Changing a nanobody against Toxoplasma replication factor C subunit 4

An arginine stands out on the last helix of the target, the putative replication factor C subunit 4 of Toxoplasma gondii, just ahead of a mostly hydrophobic stretch that ends the chain. The binder is a 112-residue nanobody. All structures and binding effects here are computed, not measured.

Target sequence: MRIWISLSLQVCDNPPPEAVRSMLMECLAGKWREAHDIAAELLRRGYTPMDVVLTTRSVLSRFENECKEHILLEYLKYVGLAHMTMSAGLSTPLQLDKMLANLCRVSLVLPA

Starting binder: EVQLVESGGGLVQAGGSLRLSCVASGITVETSAIAWYRQPPGNERDWVATIYNDEIRYADSVKGRFTVSRDNAKNTLYLQMNSLEPEDTATYYCWDKQNKIWGQGTLVTVSS

Numbering is sequential along each chain and follows no antibody scheme. The site comprises the target's helical R105 to V109 and its L110 to A112 tail, with helical L28 and E74 nearby. Each mutant is compared with the parent sequence, meaning the best design so far.

1. In the binder's CDR2, E55 forms a salt bridge with target R105 and touches V109, while R57 lies against V109 and L110, close to R105. Is it true that E55R with R57H would impair recognition? True, a large loss is predicted. No reliable pose emerges, plausibly because a positive charge now faces R105, though either change could contribute.

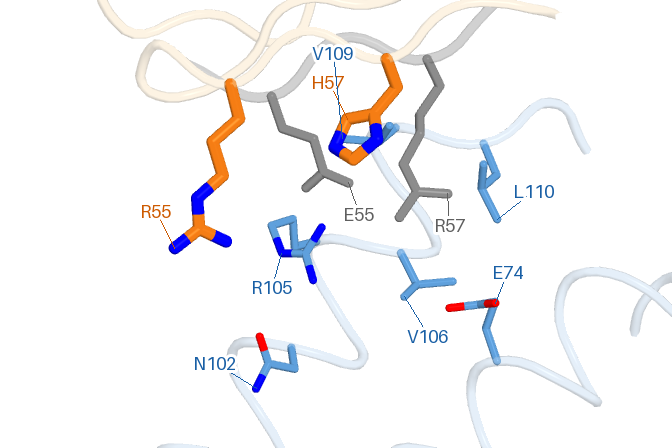
E55R and R57H near target E74, R105, V109 and L110, with old side chains gray, new ones orange and target residues blue. Throughout, dashed lines are the polar contacts of just the one model drawn; the text goes by what most predictions agree on, which may be fewer bonds.

2. Binder E55 pairs with target R105, and K97 in CDR3 touches L108 and hydrogen-bonds to the backbone of S107, L108 and L110. Would E55D with K97R bind better or worse? Better, by prediction, and both changes are kept. D55 retains the salt bridge, while R97 still touches L108 and bonds to the backbone of L28 and S107. Arginine's broad guanidinium group may suit these carbonyls, but neither change is isolated.

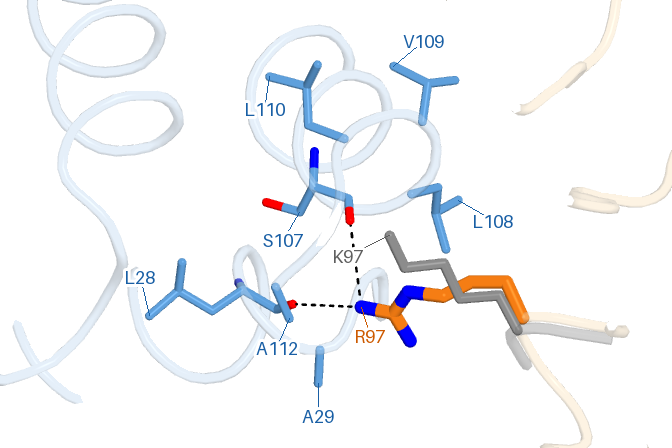
K97R beside target L28, S107, L108 and L110.

3. Binder R97 bonds to the target backbone, and both it and Q98 rest on target L108. Is the mutant with R97G and Q98K a better binder? No, it is predicted to be much poorer. It has no dependable pose, perhaps because glycine has no side chain to donate hydrogen bonds or cover the leucine.

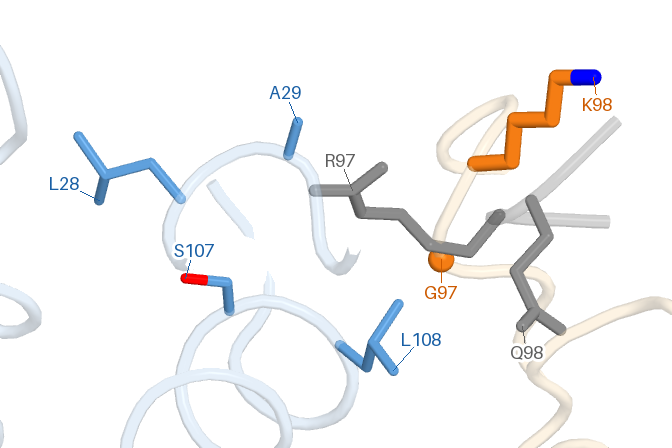
R97G and Q98K near target L28, S107 and L108.

4. Binder Y52 in CDR2 lies across target R105, L108 and V109, while R97 reaches the backbone of L28 and S107. Does Y52D with R97Y at least match the parent sequence? No, it is expected to fall far short. The binder cannot be placed with confidence. Aspartate probably covers the hydrophobic surface poorly, and tyrosine may be unable to replace arginine's bonds.

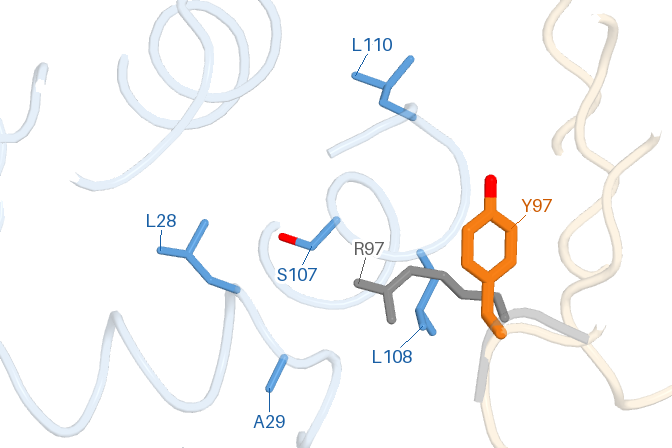
R97Y, laid onto the parent's pose, near target L28, S107 and L108.

5. Binder Y52 touches target R105, L108 and V109, while its neighbour N53 makes no lasting contact. Are Y52F and N53L worth making? Probably, yes: a gain in binding is predicted, and both are carried forward. F52 touches the same residues and L53 has no stable partner, so the contacts do not explain the gain.

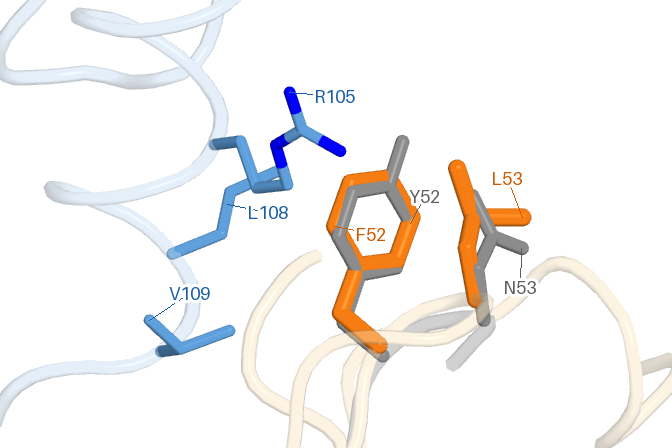
Y52F and N53L with target R105, L108 and V109.

6. Binder F52 covers target R105, L108 and V109, and D54 in the same loop has no regular contact. Is it true that F52Y with D54P would impair recognition? True, and the predicted loss is large. Y52 loses R105, which P54 grazes and the L53 backbone now hydrogen-bonds. Binder A33 and D55 also lose target L108 and V109, respectively. Proline's rigid backbone may be reshaping CDR2.

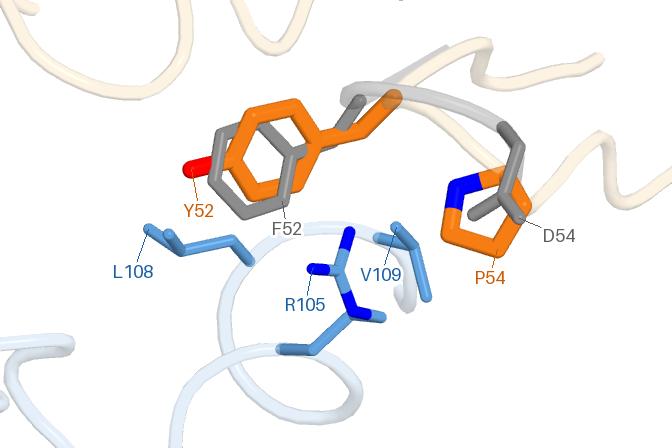
F52Y and D54P with target R105, L108 and V109.

7. Binder D55 now rests against target R105 and V109, while R97 touches L108 and bonds to the S107 backbone. Would the mutant that reverts both, through D55E and R97K, bind the target more or less tightly than the parent sequence? Much less tightly, as modelled. Yet E55 forms a salt bridge with R105, and K97 touches L108 and bonds to the backbone of S107 and L110. The contacts offer no clear cause, but the result agrees with the second mutant.

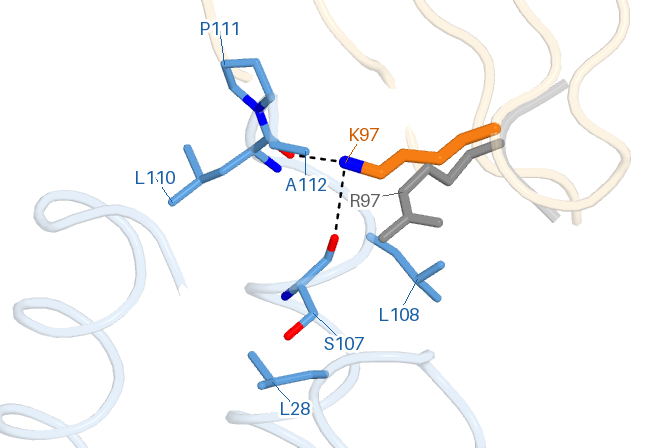
R97K beside target S107, L108 and L110.

8. Binder R57 leans on target V109 and L110, and R97 engages S107 and L108. Do R57Y and R97K make a better binder? No, predicted binding is far poorer. No convincing pose is found. Since earlier designs hold a pose with K97, the stiff ring at 57 is a reasonable suspect.

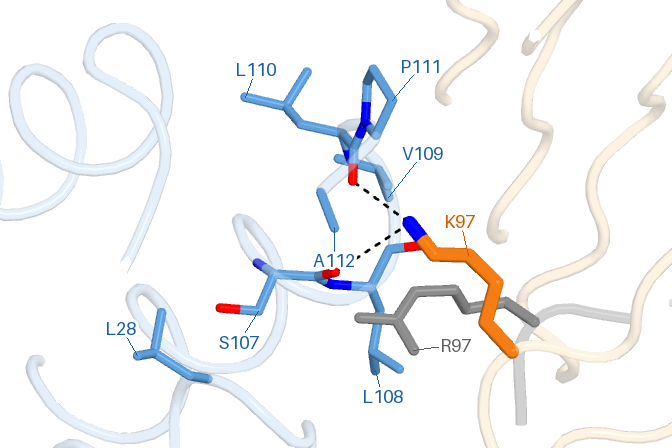
R97K with target L28 and the stretch from S107 to A112.

9. Binder T50 in CDR2 touches target V109 and hydrogen-bonds to its backbone. The bar is binding as good as the parent sequence's, so does T50G clear it? Yes, it is predicted to surpass it, and the change is kept. G50 only brushes V109 and the bond is gone. Lost contacts cannot explain a gain, although the extra room may let the helix settle more comfortably.

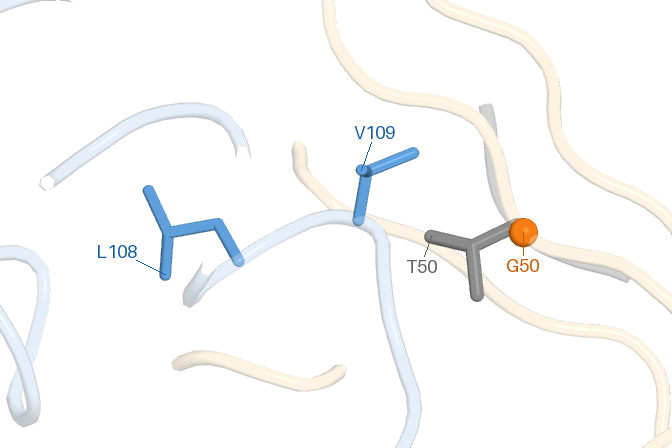
T50G beside target L108 and V109.

10. Binder F52 spans target R105, L108 and V109, while D55 touches V109 and forms a salt bridge with R105. Are F52H and D55S worthwhile? Probably not, as binding is predicted to fall sharply. H52 keeps only L108, and S55 scarcely reaches R105 and V109. Binder W47 gains target L110, but R57 approaches the like charge of target K77. Reduced hydrophobic cover and the missing salt bridge are likely causes.

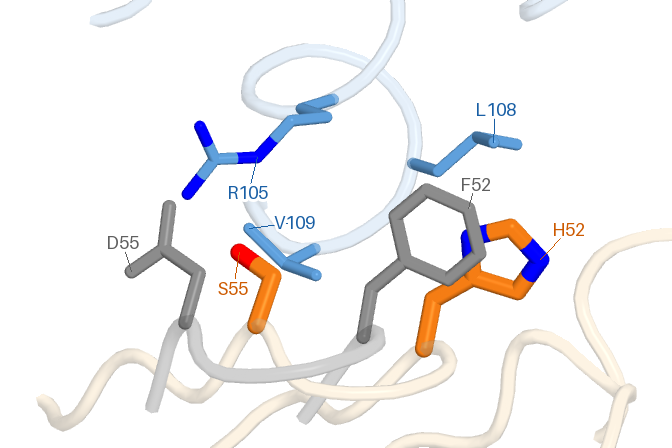
F52H and D55S with target R105, L108 and V109.

11. Binder R97 bonds to the backbone of target S107 and lies on L108. Is it true that R97L alone would impair recognition? True, severely so in the prediction. No trustworthy pose remains. Leucine could offer hydrophobic contact but no side-chain hydrogen bond, suggesting that contact with L108 is not enough.

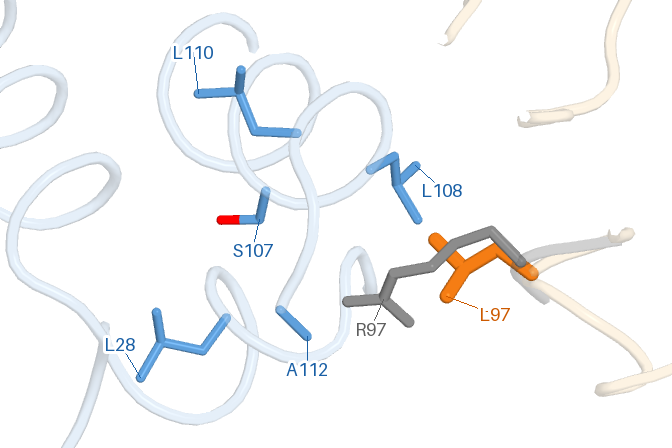
R97L, laid onto the parent's pose, near target L28, S107 and L108.

12. Binder G50 grazes target V109, while R57 touches V109 and L110, sits near R105 and now forms a salt bridge with E74. Would G50T with R57Y bind better or worse? Far worse, by prediction. The pose becomes uncertain. Threonine undoes an earlier gain but is compatible with a pose, so losing arginine's charge and flexibility probably adds to the damage.

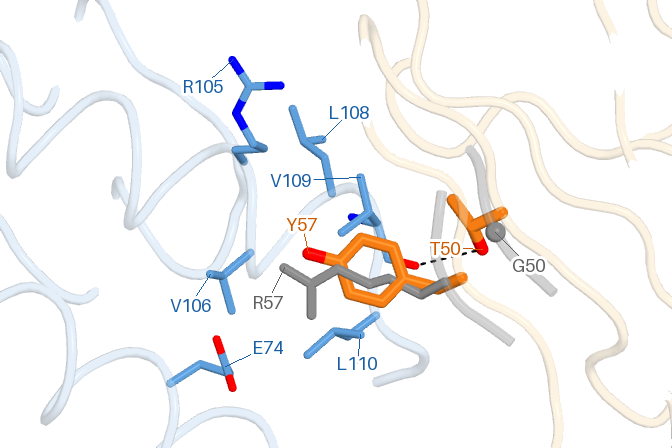
G50T and R57Y with target E74, R105, V109 and L110.

13. Binder R97 meets both the backbone of target S107 and the neighbouring L108. Is the R97W version a better binder? No, it is expected to be much poorer. No bound arrangement is well supported. Tryptophan can donate a hydrogen bond, but its rigid, neutral ring probably cannot reach as arginine does.

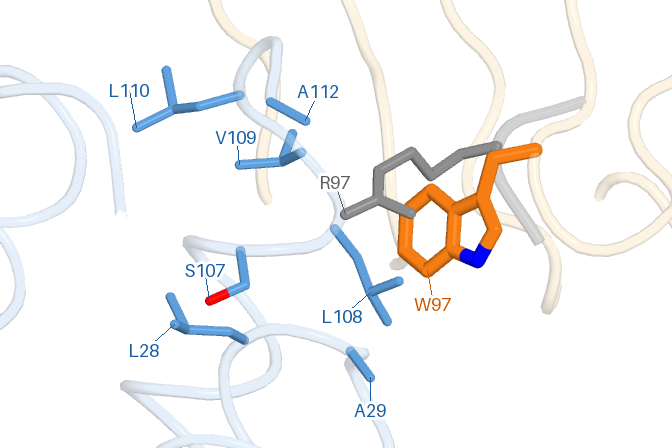
R97W, laid onto the parent's pose, near target L28, S107, L108 and L110.

14. Binder G50 has only glancing contact with target V109. Does G50R bind at least as well as the parent sequence? No, it is predicted to miss that bar widely. The binder finds no reliable placement, plausibly because a long, charged side chain crowds the space beside V109.

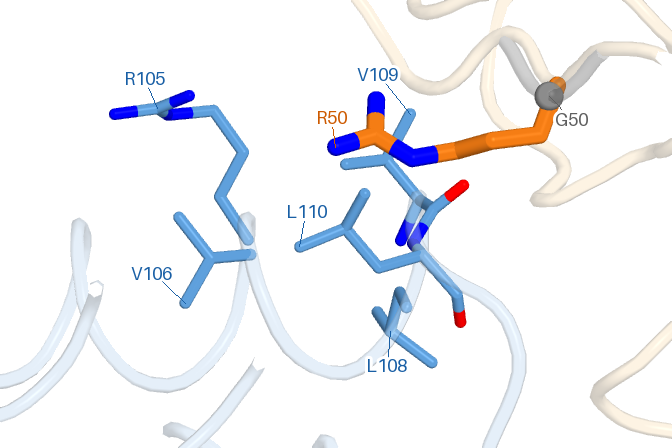
G50R, laid onto the parent's pose, near target R105, L108 and V109.

15. Binder F52 sits on target R105, L108 and V109, and R97 holds S107 and L108. Is F52Y with R97A worth trying? Probably not, since a steep drop in binding is predicted. The pose shifts, and neither new residue keeps a consistent contact. Alanine is presumably too short to anchor CDR3, though this pair cannot separate the two effects.

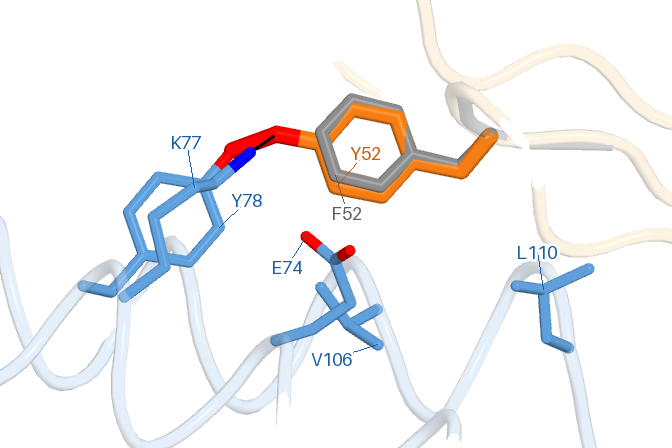
F52Y, with the old binder laid onto the new pose, near target E74, K77, Y78, V106 and L110.

16. Binder F52 again starts against target R105, L108 and V109. Is it true that F52Y alone would impair recognition? Not true; predicted recognition stays about level, and the parent sequence is retained. Y52 keeps those partners, and binder W47 gains target L110. The hydroxyl seems tolerated, which points to R97A in the previous mutant and, less directly, D54P in the sixth.

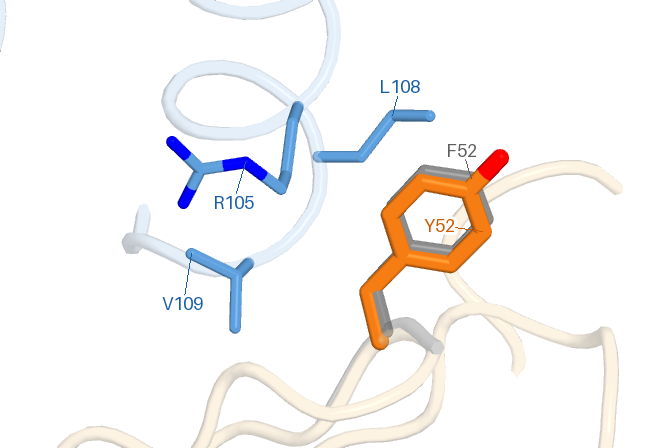
F52Y with target R105, L108 and V109.

17. Binder I51 in CDR2 just skims target V109. Would I51V bind better or worse? Neither; predicted binding is about the same, and I51 stays. V51 has the same faint contact, so the missing carbon probably matters little to the interface.

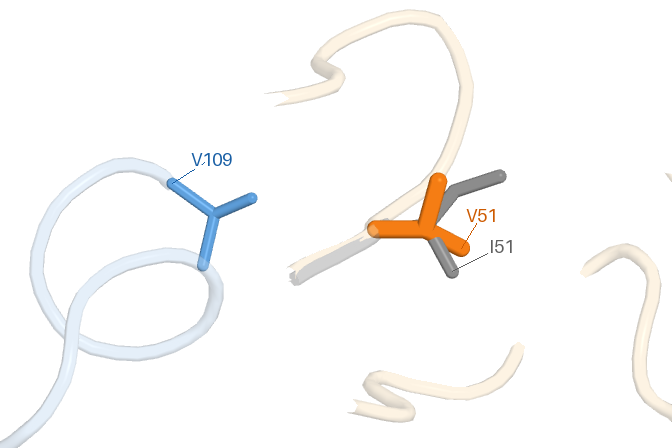
I51V beside target V109.

18. Binder F52 covers target R105, L108 and V109, while R57 pairs with E74 and touches V109 and L110. Do F52D and R57K give a better binder? No, a far poorer one is predicted. There is no credible pose. Lysine preserves the positive charge, so placing aspartate on a hydrophobic patch is the likelier cause, though it is not isolated.

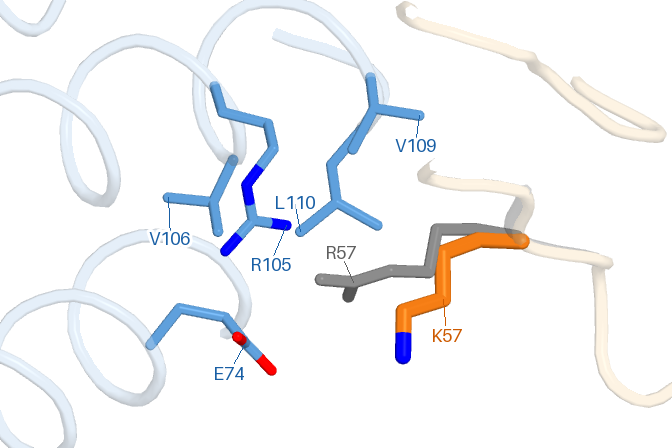
R57K, laid onto the parent's pose, near target E74, R105, V109 and L110.

The best design is the ninth mutant, which carries T50G, Y52F, N53L, E55D and K97R. It is predicted to bind far better than the start, with a confidently modelled interface.

Final binder: EVQLVESGGGLVQAGGSLRLSCVASGITVETSAIAWYRQPPGNERDWVAGIFLDDIRYADSVKGRFTVSRDNAKNTLYLQMNSLEPEDTATYYCWDRQNKIWGQGTLVTVSS

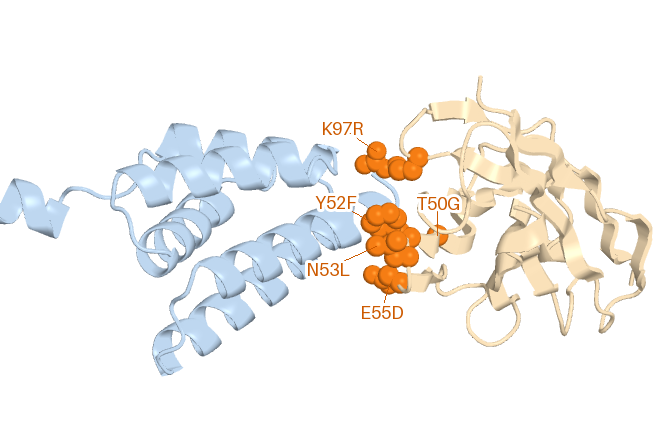
The final complex, with the target pale blue, the binder pale orange and side chains that differ from the start as orange spheres.

The predictions favor a binder that covers target L108 and V109 and makes polar contacts around them. On the binder, that means phenylalanine or tyrosine at 52, and arginine at 97 to bond to the S107 backbone while lying on L108. Aspartate at 55 pairs with target R105 and arginine at 57 with target E74, though neither position is tested alone. Glycine is preferred at 50, and isoleucine or valine serves at 51. Binder A33 and framework W47, never varied, rest on target L108 and P111, respectively.

The predictions argue against replacing R97 or adding bulk at 50. On the weaker evidence of paired changes, they also disfavor aspartate or histidine at 52, proline at 54, losing the acid at 55 and tyrosine at 57.